# Designing a minibinder for a ribonuclease P protein

The starting design is an 86-residue helical minibinder with an acidic tail. Its target is the ribonuclease P protein component of a Clostridiaceae bacterium. All structures and binding outcomes here are computed, and none is measured.

Target: MTKTVALKKNYEFSRVFRRGKQLRAKTVSLCYYRNSYGINRLGVTTPRKVGGAVVRNRLKRLLRESYREYRDDLEPGWDIVLLAKRGQDMPTYHEIHRDLGILLNRAGLLRQKSQGKS

Starting design: QTIEEIYLEGKRQLRRIAEESPDPPEETIRTYRAVKRVYKRFMKEAETPEEARNVKNMMVLMMENGADVPGDDGDDDGFDFFGDDD

Binder helices 2 and 3 lie against a target helix. Binder F42, M58, M59 and M62 gather around target F17, while binder E45, E47 and E51 form salt bridges in the region of target R18 and R19. Binder G66 and D68, in the following loop, hydrogen-bond to the backbone of target T45–R48.

Each step applies swaps to the best binder so far, called the reference.

## Step 1: E51W + A67M

Binder E51 forms salt bridges with target R18 and R19, and A67 grazes target T45–R48 and L83. The variant's predicted interaction loses strength against the reference. No reliable pose emerges. Removing the glutamate's charge is a plausible cost, but the swaps cannot be separated.

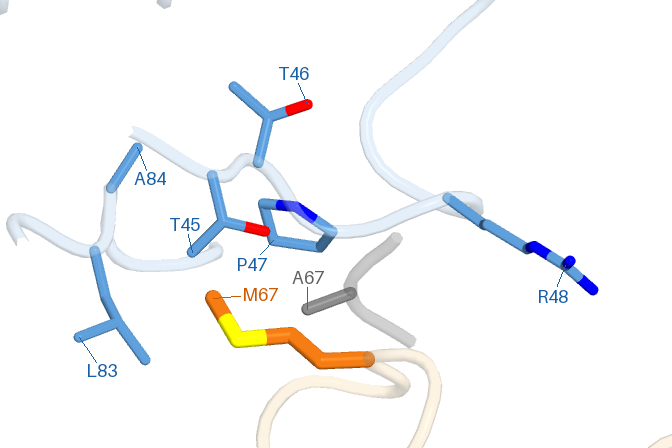
A67M near target T45–R48 and L83, with the old side chain gray, the new one orange and target residues blue. Only one of the repeated predictions is pictured each time, with dashes for its possible hydrogen bonds; some don't hold up in repeat predictions, and the text doesn't count them.

## Step 2: V55Y

Binder V55, in helix 3, rests against target R18. Modelled engagement of the target wanes. The variant's placement is uncertain, though tyrosine may be too large for this spot.

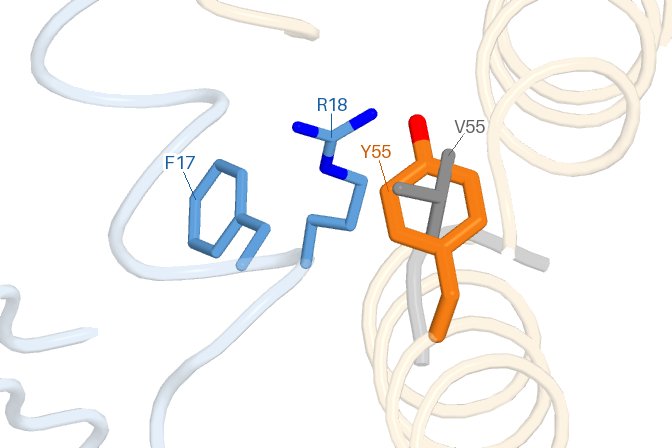
V55Y beside target F17 and R18.

## Step 3: E27K + A46F + E64L

Binder E27 brushes target R48 and K49, A46 brushes target R18, and E64 has no steady partner. The predicted complex seems far more loosely bound and lacks a dependable pose. Losing acids and adding lysine may suit this basic target poorly.

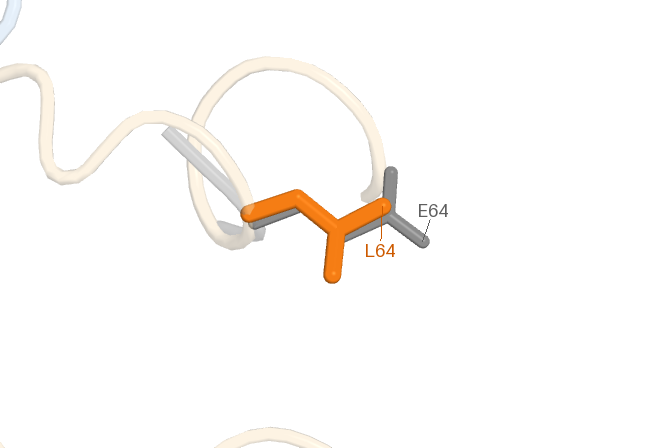
E64L overlaid on the reference pose, with no target residue close enough to draw.

## Step 4: A67L

Binder A67 makes only glancing contact with target T45–R48 and L83. As a result of A67L, much predicted affinity is gained, and the variant becomes the reference.

Leucine nestles against target T45, T46, P47 and L83, probably filling nonpolar space that alanine leaves empty. The pose shifts: binder M58 reaches target L83, N65 meets target K85 and D80 pairs with target R64, while D68 loses its salt bridge to target R56.

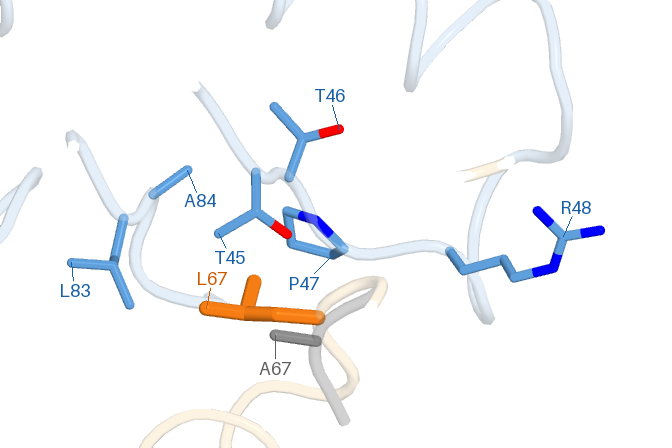
A67L among target T45–R48, L83 and A84.

## Step 5: P70V

Binder P70, in the loop, lies against target F13. The predicted interaction loses much of its strength, and no trustworthy pose results. Proline restricts the backbone, so it may hold the loop in a shape that valine cannot maintain.

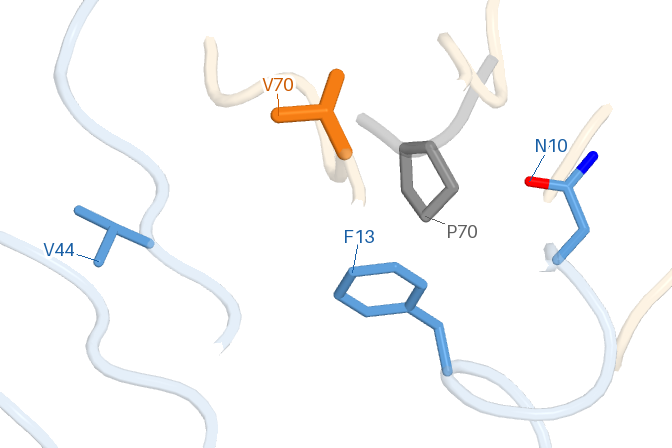
P70V overlaid on the reference pose near target N10, F13 and V44.

## Step 6: P70T + F79Y + F81L

Binder P70, F79 and F81 all touch target F13. F79 also contacts target V44 and T45, and F81 target L7 and K8. Modelled engagement wanes sharply.

In a shifted pose, all three positions leave target F13. Y79 moves to target K8 and N10, L81 to target N10, and T70 merely skims target R56 and K60. Breaking up this nonpolar cluster is the likely cost.

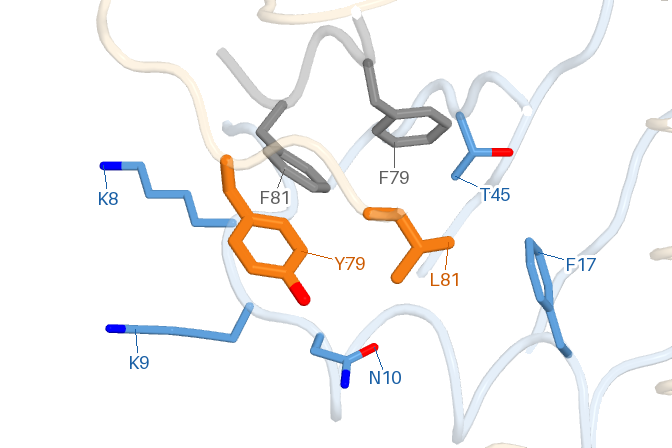
F79Y + F81L near target K8, N10 and T45, with the old binder overlaid on the new pose.

## Step 7: L67V + G74D + G83D

Binder L67 sits against target T45–P47 and L83. G74 has no lasting contact, and G83 grazes target T4 and A6. The predicted complex seems much more loosely bound, with no settled pose. Valine may underfill the leucine's site, although the glycine swaps could contribute.

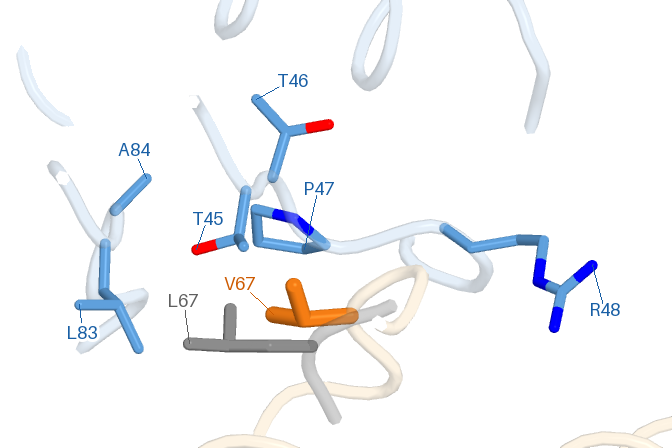
L67V near target T45–R48 and L83.

## Step 8: L67Y

Binder L67, resting on target T45–P47 and L83, now changes alone. Much predicted affinity is lost.

Tyrosine keeps those partners and adds a hydrogen bond to the backbone of target A84. Elsewhere, binder D23 loses its salt bridge with target R86, and N54 its backbone hydrogen bond to target Q22. The larger ring may disturb the surrounding fit, so added local contact need not help.

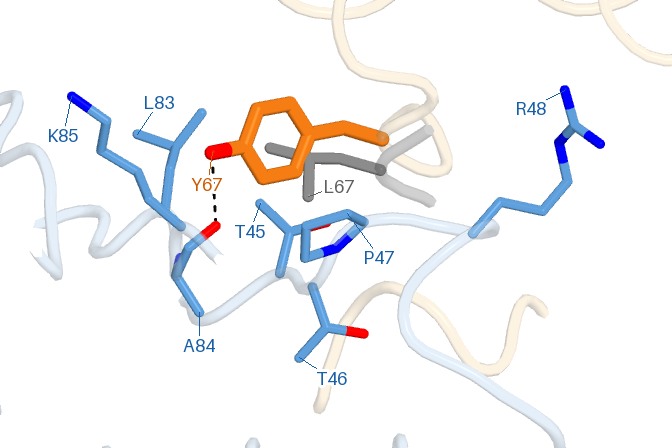
L67Y among target T45–R48 and L83–K85.

## Step 9: L61V

Binder L61, in helix 3, leans on target R24 and L83. The variant's predicted interaction is weaker than the reference's. Valine only brushes those residues, and binder N54 loses its hydrogen bond to target Q22. The shorter side chain apparently lacks the reach.

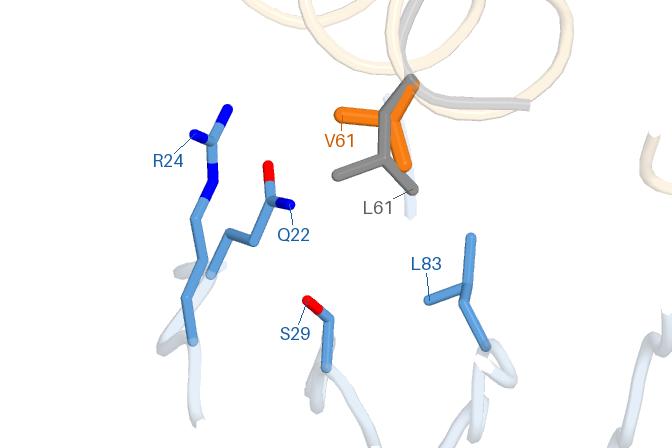
L61V facing target Q22, R24, S29 and L83.

## Step 10: E51P + N57D

Binder E51 pairs with target R18 and R19, and N57 lightly touches target Q22 and R24. Modelled engagement wanes greatly, leaving the pose unresolved. Proline removes the charge and could distort helix 3, though N57D may share responsibility.

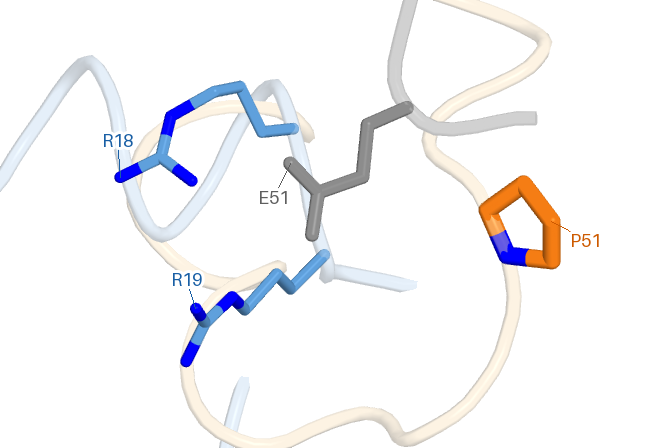
E51P overlaid on the reference pose beside target R18 and R19.

## Step 11: P22Y + D80E

Binder P22 grazes target R86, while D80 touches target K60 and forms a salt bridge with target R64. The predicted complex seems far looser and has no reliable pose. Glutamate preserves the charge, so its extra length or the lost proline might matter, but the contacts cannot decide.

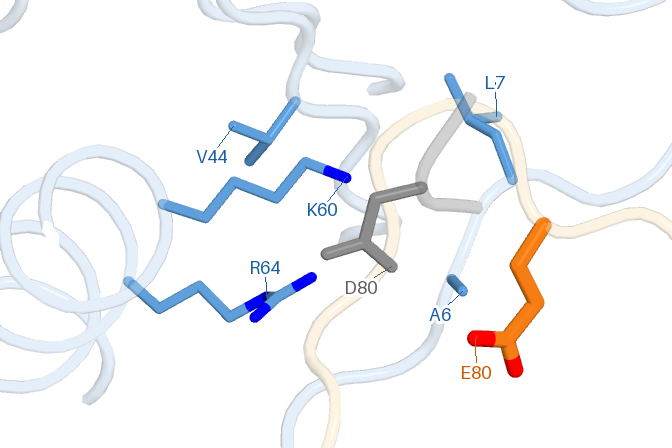
D80E overlaid on the reference pose near target K60 and R64.

## Step 12: A46L + F82D + D84Y

Each old residue has only fleeting contact: binder A46 with target R18, F82 with target A6 and R64, and D84 with target K3. Predicted affinity falls steeply.

L46 now meets target R18, D82 bonds with target T4 and R71, and Y84 meets target R68. However, the pose shifts, taking binder F79 off target F13 and T45, and M59 off target F17. The new peripheral contacts seem poor compensation.

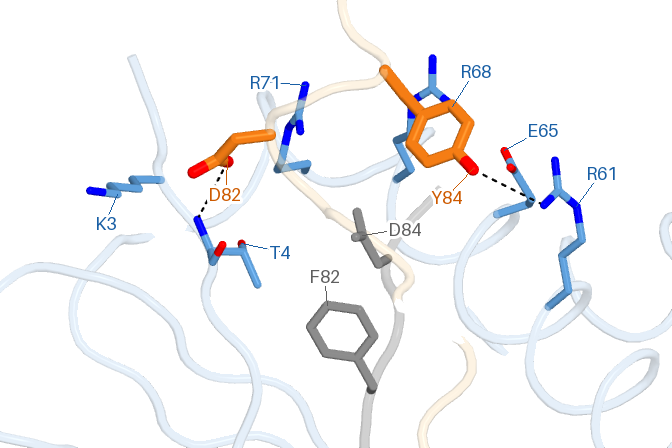
F82D + D84Y near target T4, R68 and R71, with the old binder overlaid on the new pose.

## Step 13: E27Q + F42Q + G78Y

Binder E27 lies against target K49, F42 covers target F13, S14 and F17, and G78 skims target K60. The predicted interaction keeps about the same strength, and the reference stays.

Q27 still meets target K49, but Q42 retains only target S14. Y78 contacts target F13 and forms a backbone hydrogen bond with target K8, perhaps offsetting the ring lost at position 42.

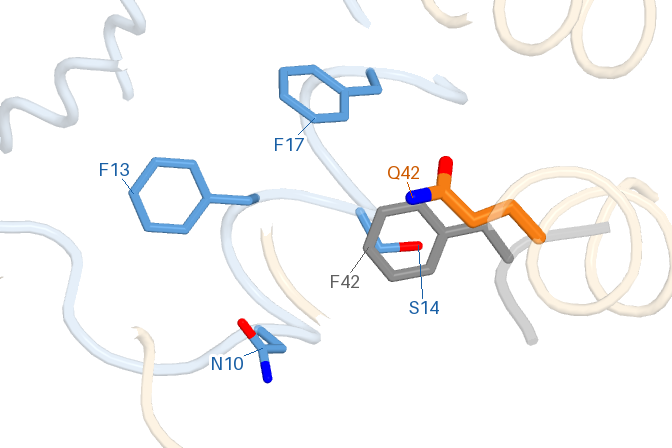
F42Q beside target N10, F13, S14 and F17.

## Step 14: R41K + G66Q

Binder R41 has no consistent partner, and G66 shares a backbone hydrogen bond with target R48. Modelled engagement intensifies, making this variant the reference.

Q66 keeps that bond, and K41 and F42 reach target N10, although binder E45 loses its salt bridge with target R18. The new contacts may help, or glutamine may steady the loop, but neither swap is isolated.

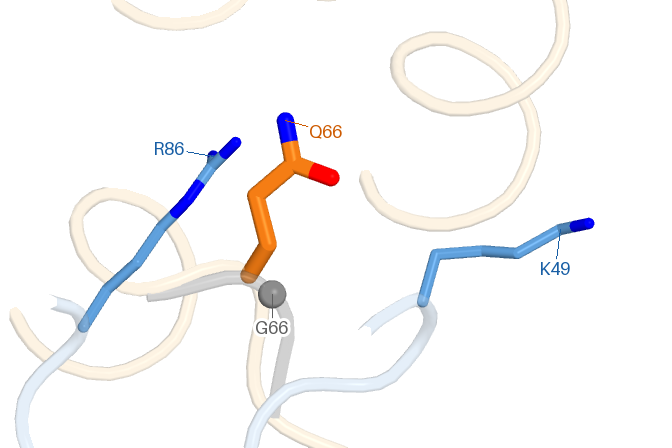
G66Q near target K49 and R86.

## Step 15: F42W

Binder F42 spans target N10, F13, S14 and F17. With F42W, the predicted complex seems far more loosely bound.

In a shifted pose, tryptophan contacts target S14, F17 and R18 but leaves N10 and F13. Binder E47 also loses its salt bridge with target R19. The bulkier ring probably pushes the helices out of register.

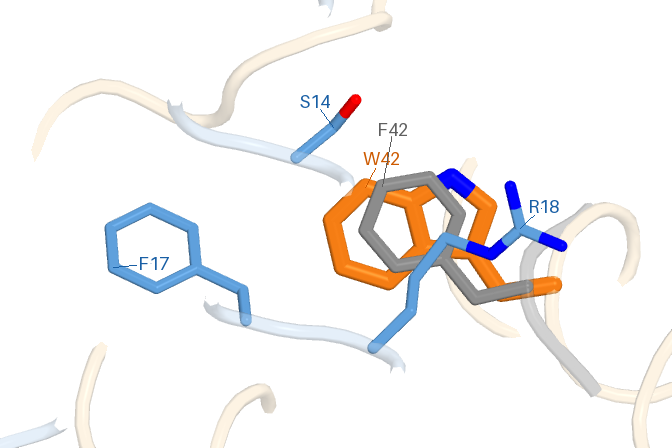
F42W near target S14, F17 and R18, with the old binder overlaid on the new pose.

## Step 16: E27K + T31K + F42W

Binder E27 touches target K49, T31 grazes target R48, and F42 rests on the target helix around F13. Much predicted affinity is lost, and no convincing pose forms. Tryptophan is already unfavorable alone, and the lysines may add repulsion from target R48 and K49.

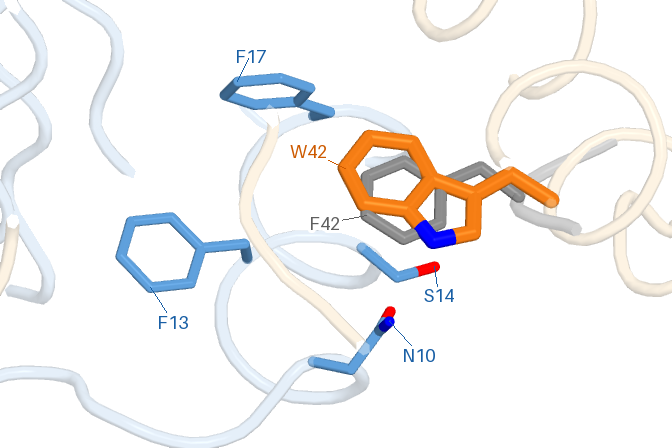
F42W overlaid on the reference pose near target N10, F13, S14 and F17.

## Step 17: D23E + E27R + F42L

Binder D23 pairs with target R86, E27 touches target K49, and F42 covers target F13 and F17. The predicted interaction weakens greatly, and its geometry is uncertain. Position 27 again turns positive beside a target lysine, a plausible but unisolated cause.

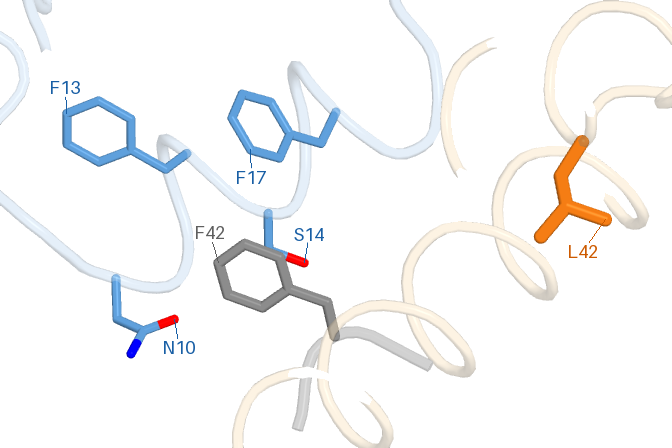
F42L overlaid on the reference pose near target N10, F13, S14 and F17.

## Step 18: D23V + D68Q + G74D

Binder D23 forms a salt bridge with target R86. D68 forms one with target R48 and hydrogen-bonds through its backbone to target T45 and T46, while G74 has no steady contact. Modelled engagement intensifies, and the variant becomes the reference.

V23 lies against target R86, Q68 keeps the backbone bonds, D74 brushes target R48, and binder T31 gains a hydrogen bond to that arginine. Both old salt bridges are evidently dispensable in this combination, but no single swap can take the credit.

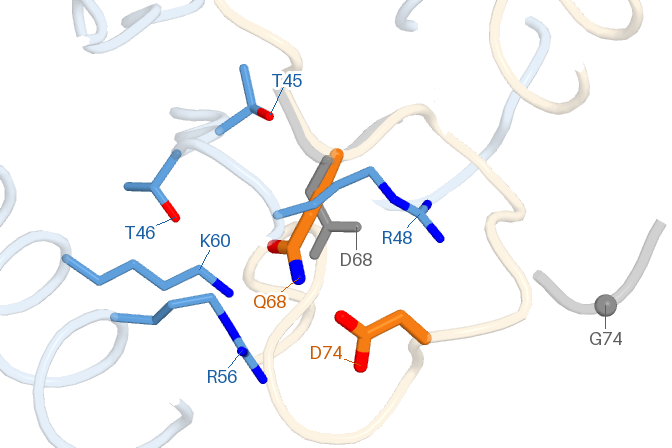
D68Q + G74D near target T45, T46, R48, R56 and K60.

## Step 19: Q66G + L67V + Q68D

Binder Q66 and Q68 hydrogen-bond through their backbones to target T45, T46 and R48, flanking L67 on target T45–P47 and L83. The predicted complex seems far more loosely bound, so the reference stays.

The pose shifts. G66 keeps its bond and D68 regains its salt bridge, but the backbone bonds at 68 vanish and V67 misses target L83. Because G66 and D68 served in earlier references, valine is the likeliest cause.

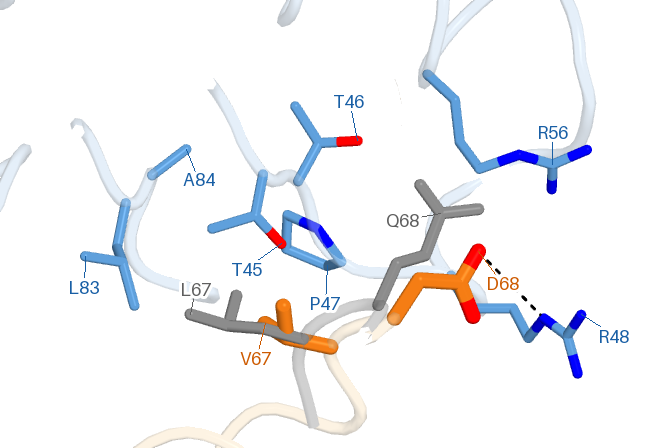
L67V + Q68D near target T45–R48, R56 and L83.

## The resulting design

The best design comes from step 18 and carries D23V + R41K + G66Q + A67L + D68Q + G74D. Its modelled interface is confident, and its predicted binding is far stronger than the start's.

Final design: QTIEEIYLEGKRQLRRIAEESPVPPEETIRTYRAVKRVYKKFMKEAETPEEARNVKNMMVLMMENQLQVPGDDDDDDGFDFFGDDD

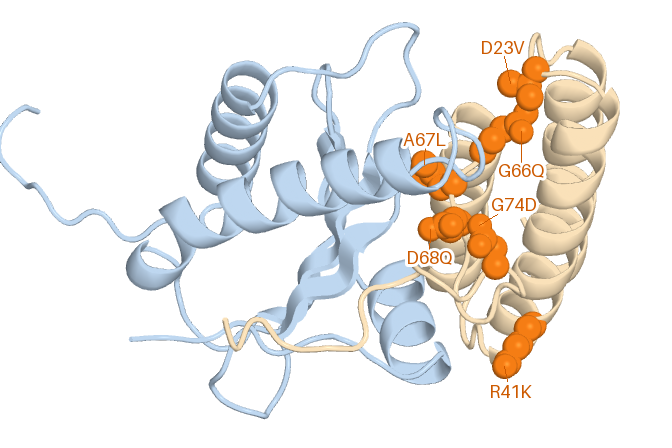
The whole final complex, with the target pale blue, the binder pale orange and side chains that differ from the start as orange spheres.

## What this target wants

The predictions favor closely fitted nonpolar side chains. The clearest case is leucine at binder position 67, against target T45–P47 and L83, where alanine appears too small and tyrosine too large. Binder L61 is preferred over the shorter valine, and V55 over tyrosine. Binder F42, M58, M59 and M62 cover target F17, while P70 and F79 cover target F13. Position 42 tolerates glutamine in one combination but fares badly with tryptophan.

Around these patches, the predictions favor backbone hydrogen bonds from binder positions 66 and 68 to the target's T45–R48 stretch. Acids complement the basic surface: binder E47 and E51 face target R18 and R19, and D72, D76, D77 and D80 face target R48, R56 and R64. Not every salt bridge is needed, as positions 23 and 68 show.

The models argue against oversized rings at binder positions 42, 55 and 67, and against replacing P70. On the weaker evidence of combined swaps, they also discourage valine at 67, removing E51, and placing positive charge near target R48 and K49.